The starting design was a 119-residue nanobody (VHH) placed against a YdhG-like domain-containing protein from Gammaproteobacteria. It sat mainly on two helices near the target's N-terminus and the short turn between them. The structures described here were computed, and every effect on binding is a model's assessment of the predicted interface, with nothing measured.

Target sequence: MKTEIYDKLDTYPLTAAQHFRTIRNLIFAVAKENALGEVEESLKWNEPSYRTKGGSTVRIDWKNKEPEHIKVYFHCQSVLVETFREIYPDEFIYEGKRAIVIALTGNMNTAALAHCLTLALKYHSIKTLPLLGA

Starting binder sequence: QLQLVESGGGLVQAGGSLRLSCTASGRTYDMGWFRQGPGKEREFVALITGDGGSTYYADSVKGRFTISRDNAKNTLYLQMNSLKSEDTAVYYCAANVYDPSIGLYRTYWGKGTRVTVSS

Structure prediction before any mutation:
């Protein structure tokens, strides 16, 4: 994990920082399991950002204005969140076309989230398939 | 500047127990335990929220470790039972302090206490 990402995490509540680590670990795990190559980790607009060569960028952030949630952001012009809403209508809260909203209390459905992250990291190869091939 | 002082580490045989303590020099919000084994990154162990209502554990320690806190003493505890050799690490206390003037947290870390589990 890069120093700038550690510095960002130190500004989160510990619960949000731990949810962040769980989501980040899923990104790296699905990239490895699907042979998607290197995961590029950076800050974009002060948000931790993750991308593979053939995928759409995934961002993760906690915002003080919504302190009880952490959000996973997807490109709003993609069909990703629309597809997630169809596949997992009851697993997550969704924000428009841009985010999965995860409560900091309770258990995270890591299997469903891993599937959503896989679709994002493979996006350009699957974007024309019905429901992204899910 | 918040200070965190861990204690209770030591050498113990596999199957044994230890209780770690971490005393904070002031009020904190969330508190947690992390550990770093030889040649590994620091990893999450357990967390207790500032309101004291919720606890979270790494899968590797669930059912064996219990986190608790005493807010009157500004002290965090970790009860470690059924210890395994893979639990050998330096254990670090972490705590949040919220800064309302900027709407952000600051995370403070202790210097760590060593736990060695012999087989």
């Amino acid at each position: 994990m890069k120093t700038e990402i550690y510095d960002k995490l130190d500004t989160y509540p510990l619960t949000a920082a731990q949810h962040f680590r769980t989501i980040r670990n899923l990104i790296f795990a699905v990239a490895k399991e699907n042979a998607l190559g290197e995961v590029e980790e950076s800050l974009k607009w002060n948000e931790p950002s993750y991308r593979t060569k053939g995928g759409s960028t995934v961002r993760i952030d906690w915002k003080n204005k919504e302190p009880e949630h952490i959000k996973v952001y997807f490109h709003c012009q993609s069909v990703l969140v629309e597809t997630f809403r169809e596949i997992y209508p009851d697993e997550f809260i969704y924000e428009g076309k841009r985010a999965i909203v995860i409560a900091l209390t309770g258990n995270m459905n890591t299997a469903a989230l891993a599937h959503c992250l896989t679709l994002a990291l493979k996006y350009h190869s699957i974007k024309t398939l019905p429901l992204l091939g899910a | 500047q918040l200070q965190l002082v861990e204690s209770g580490g030591g050498l113990v045989q596999a199957g044994g127990s230890l209780r770690l303590s971490c005393t904070a020099s002031g009020r904190t919000y969330d508190m947690g335990w992390f550990r770093q084994g030889p040649g590994k990154e620091r990893e999450f162990v357990a967390l207790i929220t500032g309101d004291g209502g919720s606890t979270y554990y790494a899968d590797s320690v669930k059912g064996r470790f219990t986190i608790s806190r005493d807010n009157a003493k500004n002290t965090l505890y970790l009860q470690m039972n059924s210890l395994k050799s893979e639990d050998t690490a330096v254990y670090y206390c972490a705590a949040n302090v919220y800064d309302p003037s900027i709407g952000l947290y600051r995370t403070y870390w202790g210097k760590g206490t060593r736990v060695t589990v012999s087989s």

Residues are numbered sequentially along each chain, not by an antibody scheme. The binder's CDR3 ran along the end of the first helix and the turn. Its T107 and Y105 made backbone-to-backbone hydrogen bonds with target D10 and T11 respectively, and Y105 also lay against target Y12, P13 and W62. Binder N96 hydrogen-bonded to the backbone of target Y12 and L14, while D30 in CDR1 bonded to that of target L14 and T15. Along the second helix, binder L47 met target L14 and T15, binder F44 met target Q18, and binder F34 met target R21. Farther out, binder Y56 reached the backbone of target L104.

Each step was made on the parent, meaning the best design up to that point, and compared with it. Step 1, I102T, ranked better than the starting design. The isoleucine at this CDR3 position had made no consistent contact with the target, whereas the threonine variant formed a backbone hydrogen bond with target N64, a loop residue. A smaller, more polar side chain may have let this part of CDR3 settle closer to that loop. The edit was carried forward.

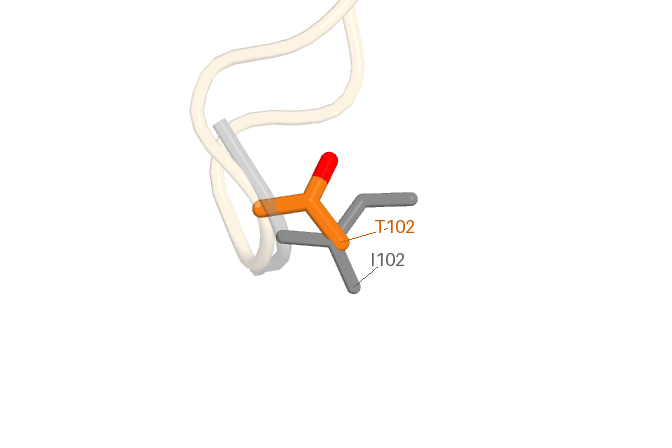
The I102T site, with the old side chain in gray and the new one in orange; target residues are blue in the close-ups, but none is near enough to be drawn here. Each close-up shows one of several predicted models, with close polar atoms joined by dashes; the text goes by what most predictions agree on, which may be fewer bonds.

Step 2, D30T+Y105N, ranked far worse than the parent. Binder D30 had bonded to the start of the target's second helix, and Y105 had covered target Y12, P13 and W62. The variant could not be placed reliably, so it offered no new contacts to compare. Asparagine lacks the broad ring that suits a proline and tryptophan surface, and threonine lacks aspartate's charge, but the two effects could not be separated.

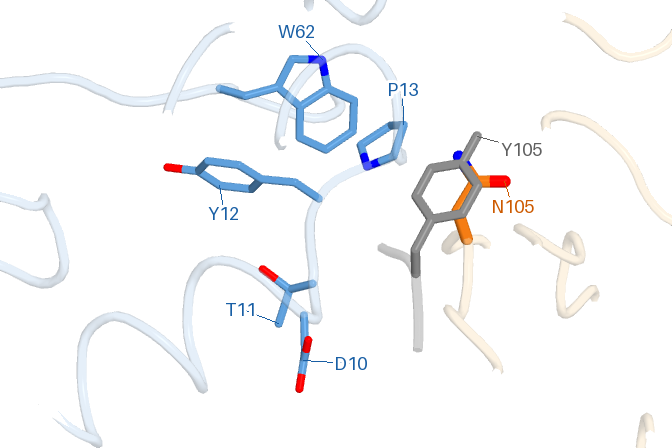
Y105N shown with target D10, T11, Y12, P13 and W62.

In step 3, D30N+Y105Q was expected to reduce affinity sharply. Again no dependable binding arrangement emerged. Asparagine kept roughly the shape of binder D30, and glutamine offered more reach at 105 than asparagine had, yet the pair did not stand in for the original residues. Both this step and the previous one removed the tyrosine ring, which made its loss a plausible cause, although both also changed position 30.

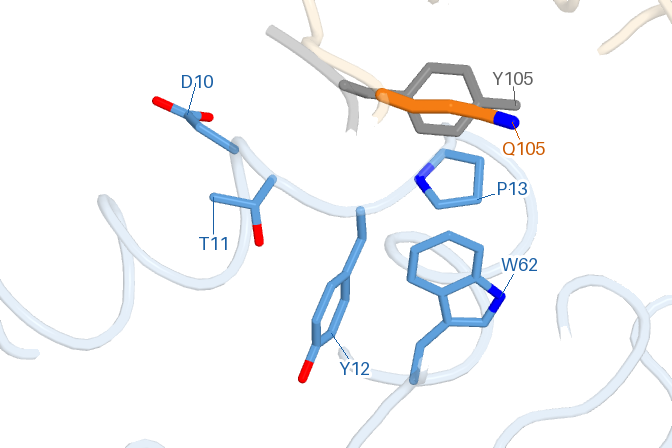
Y105Q beside the target's D10 to P13 segment and W62.

Step 4 introduced T49N+T107R and ranked far below the parent. Binder T49 had only grazed target T15, while T107 had rested against target D10 and hydrogen-bonded to its backbone. The variant's position on the target was uncertain. A long, charged arginine would probably struggle to copy threonine's short-range fit, even beside an acidic residue, though a cost from T49N could not be excluded.

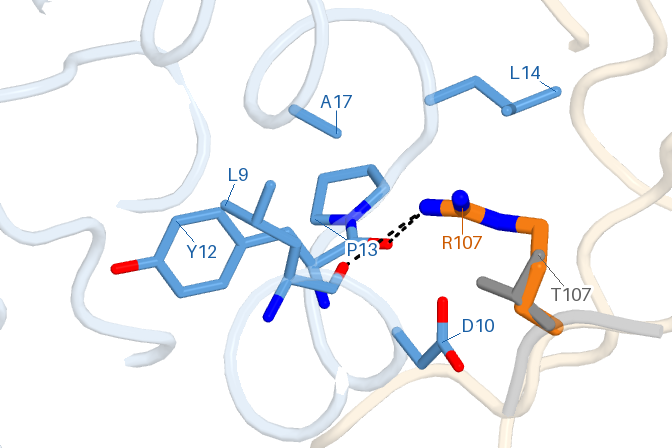
T107R with target L9, D10, Y12, P13, L14 and A17.

The single edit N96W, in step 5, was expected to hurt binding. The binder's asparagine had contacted target P13 and L14 and bonded to the backbone of Y12 and L14. With tryptophan, the nanobody adopted a different pose, in which the new residue lay against target T15, L104 and T105 and bonded to the backbone of target L104. The indole was probably too bulky for the turn and unable to reproduce the amide's bonding pattern. N96 was retained.

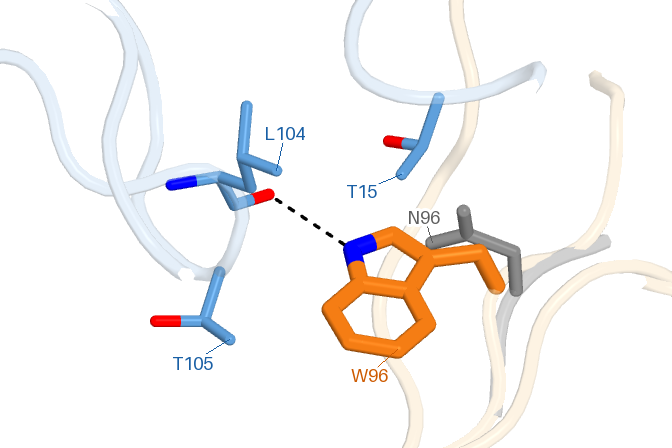
N96W near target T15, L104 and T105, with the old binder laid onto the new pose.

Step 6, G103F, left the ranking essentially unchanged. The glycine had been at the edge of contact with target W62 and N64. Phenylalanine leaned on target N64 and made a backbone hydrogen bond with it, but these additions brought no predicted benefit, perhaps because giving up glycine's conformational freedom offset them. The parent kept G103.

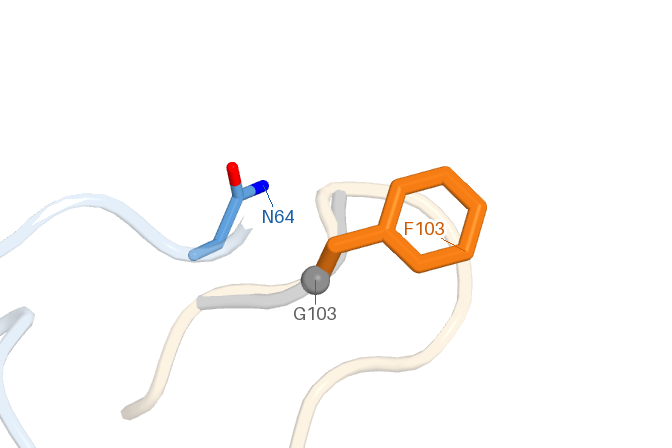
G103F next to target N64.

With L104I in step 7, the design ranked worse. Both leucine and isoleucine at this binder position rested on target T11, and the variant even gained contacts elsewhere: binder E41 bonded to the backbone of target M1 and formed a salt bridge with target R24. The contacts did not explain the decline, and the edit was dropped.

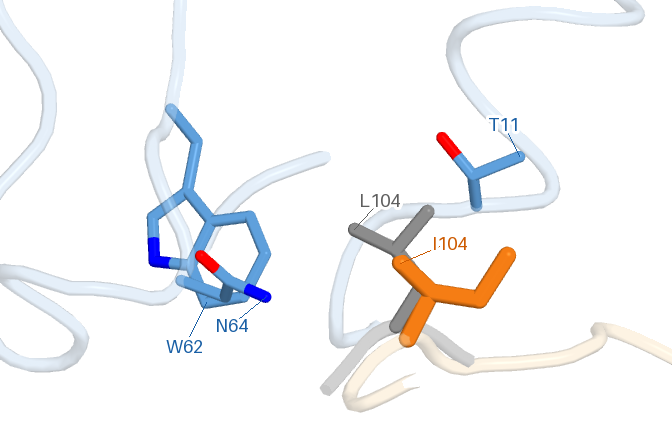
Binder edit L104I with target T11, W62 and N64.

Step 8, D30F+R106K, was expected to enhance affinity. Binder position 30 gave up its hydrogen bonds to the backbone of target L14 and T15 and instead spread a ring across target P13, L14 and T15, a largely nonpolar patch suited to phenylalanine. Binder K106, like the arginine before it, only brushed target D10. Elsewhere, binder F34 gained contact with target L14, and E41 engaged target M1 and R24. Those E41 contacts had also appeared in step 7, so they were no guarantee of improvement. Both edits joined I102T in the new parent.

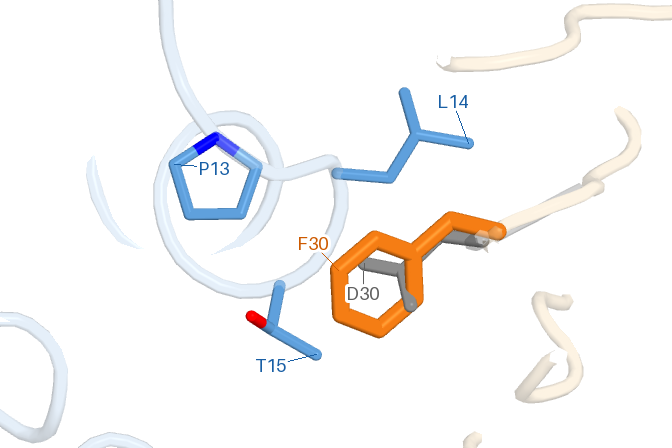
D30F against target P13, L14 and T15.

M31I+L104H, step 9, ranked far worse than that parent. Binder position 31 stayed marginal to target L14. The histidine kept the leucine's contacts with target T11 and N64 and added W62, but binder F30 lost its contact with target P13, and T102 lost its hydrogen bond to target N64. A polar ring at 104 may have displaced CDR3, or a beta-branched residue at 31 may have shifted CDR1. Neither edit was kept.

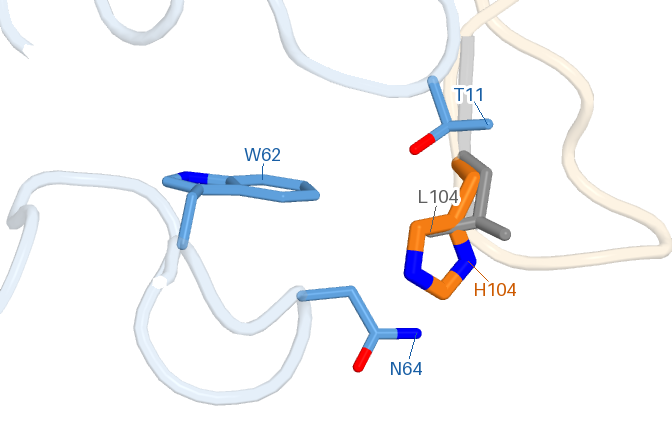
Binder edit L104H among target T11, W62 and N64.

Step 10 was the reversion K106R, which ranked about level with the parent. Either basic side chain made only glancing contact with target D10. Because this variant kept F30 while undoing its companion edit, it pointed to D30F as the main source of the predicted gain in step 8. K106 stayed in the parent.

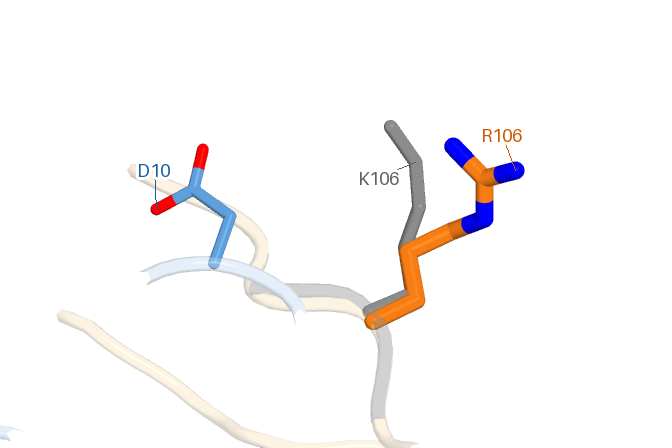
K106R beside target D10.

In step 11, Y105L+T107V was expected to hurt binding severely. The parent's tyrosine and threonine had held the target stretch from D10 to P13, and without them the model found no trustworthy placement. Leucine preserves hydrophobicity but not a flat aromatic face, while valine preserves threonine's shape but not its hydroxyl. Nonpolar bulk therefore seemed insufficient at one or both sites.

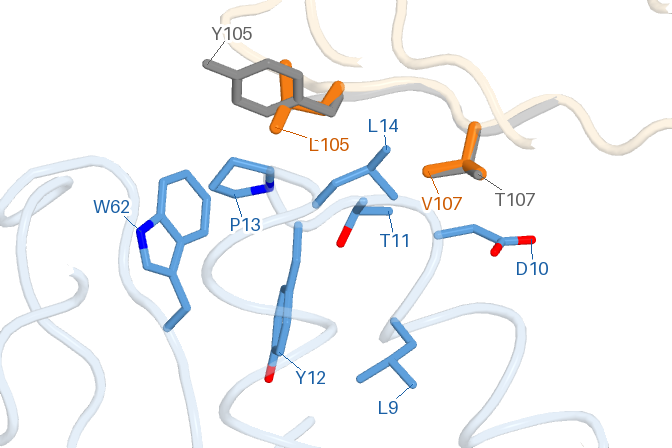
Y105L+T107V laid onto the earlier design's pose, with target L9 through L14 and W62.

Step 12 paired Y56I+T107Y and also ranked far worse. In this parent, binder Y56 only skimmed target T15, L104 and T105, whereas T107 remained hydrogen-bonded to target D10. The variant's binding mode was unresolved. Crowding from a large ring at the closely fitted position 107 was a reasonable explanation, but Y56I may also have contributed. The parent was unchanged.

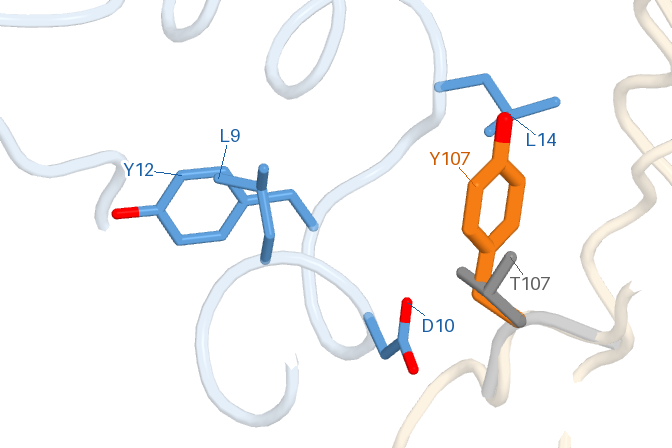
T107Y laid onto the earlier design's pose, near target L9, D10, Y12 and L14.

Y29G+F30D, in step 13, ranked better than the parent. Neither tyrosine nor glycine at binder position 29 held a lasting target contact. The restored D30 touched only target L14, covering less than phenylalanine had and lacking its earlier hydrogen bonds, so the contacts did not account for the gain. Since phenylalanine had appeared preferable beside Y29, glycine may have relaxed CDR1 or changed which neighbor fitted best, but Y29G was not tested alone. Both edits were carried forward.

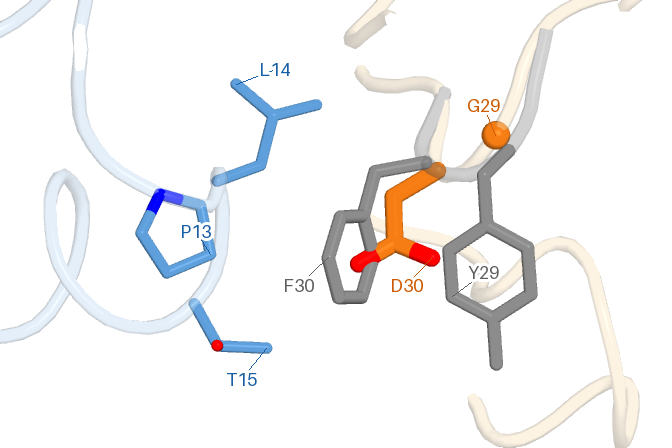
Y29G+F30D with target P13, L14 and T15.

Step 14, D51S+P100S, was expected to make little difference to affinity. Neither binder position engaged the target consistently, before or after. Removing a charge from CDR2 and a proline's constraint from CDR3 appeared to be tolerated together, but the pair offered no advantage and was not adopted.

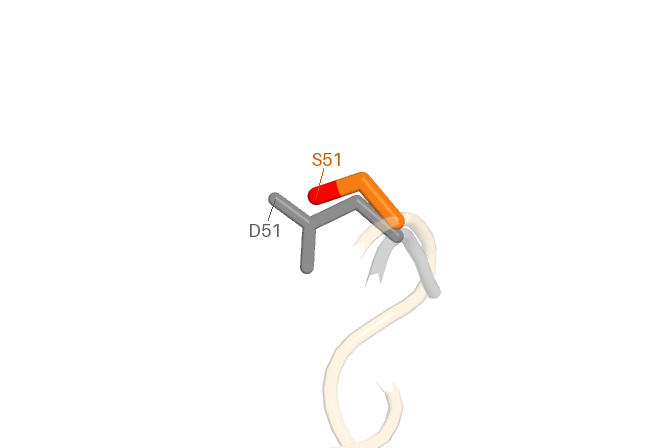
The D51S site, with no target residue close enough to be drawn.

For step 15, T102Y+Y105I, the ranking fell steeply. Binder Y102 lost the threonine's hydrogen bond with target N64 and found no stable replacement. Binder I105 touched target T11, Y12 and P13, but no longer reached W62 or paired with the backbone of T11. Binder L104 also lost target N64, while A94 gained contact with target L14. CDR3 seemed to have released the loop carrying target W62 and N64, and either edit could have played a part.

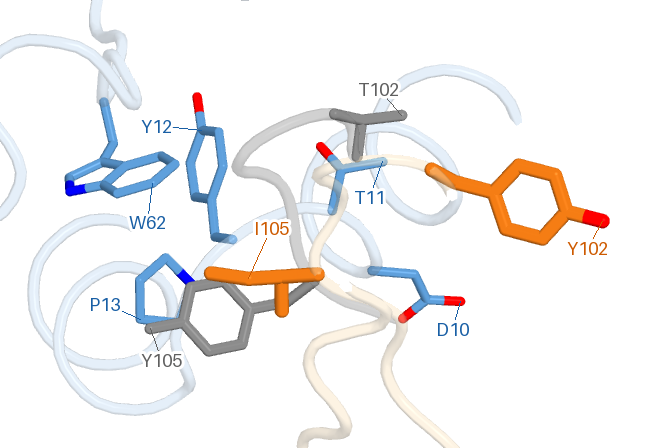
T102Y+Y105I with target D10, T11, Y12, P13 and W62.

The best design overall was the one from step 13, which ranked far better than the start and had a confidently predicted interface. Its net edits were Y29G+I102T+R106K, position 30 having returned to aspartate.

Final binder sequence: QLQLVESGGGLVQAGGSLRLSCTASGRTGDMGWFRQGPGKEREFVALITGDGGSTYYADSVKGRFTISRDNAKNTLYLQMNSLKSEDTAVYYCAANVYDPSTGLYKTYWGKGTRVTVSS

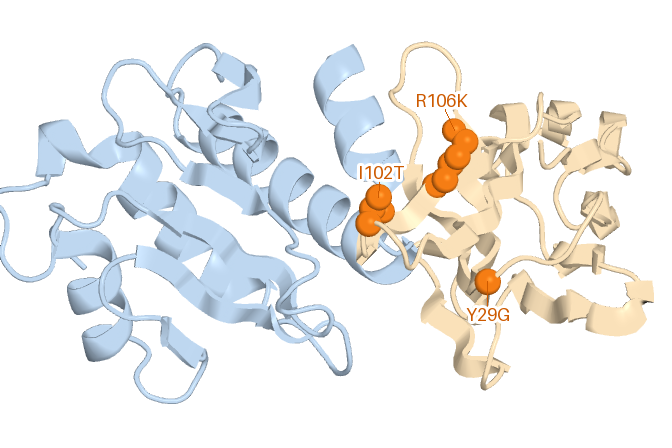
The whole final complex, with the target in pale blue, the binder in pale orange and the side chains that differ from the start as orange spheres.

The predictions favored a binder whose CDR3 followed the target's backbone from D10 to L14 while also reaching the W62 and N64 loop. On the binder, that meant a compact amide at 96, a small polar threonine at 102, leucine in preference to isoleucine at 104, an aromatic tyrosine at 105 and a short, hydroxyl-bearing threonine at 107. The case for Y105 and T107 rested on paired edits, but every variant that replaced either ranked far worse. Around this core, binder F34, F44 and L47 supplied nonpolar cover for the second helix, E41 paired with target R24, and W109 bonded to target D10, although none of these was varied. Binder position 30 could meet target L14 with phenylalanine or aspartate, the top design having aspartate beside G29, and positions 51, 100, 103 and 106 tolerated the substitutions tried. The predictions argued against a bulky residue at 96, against giving up Y105 or T107, and against accepting extra contacts at the expense of the hydrogen bonds along CDR3.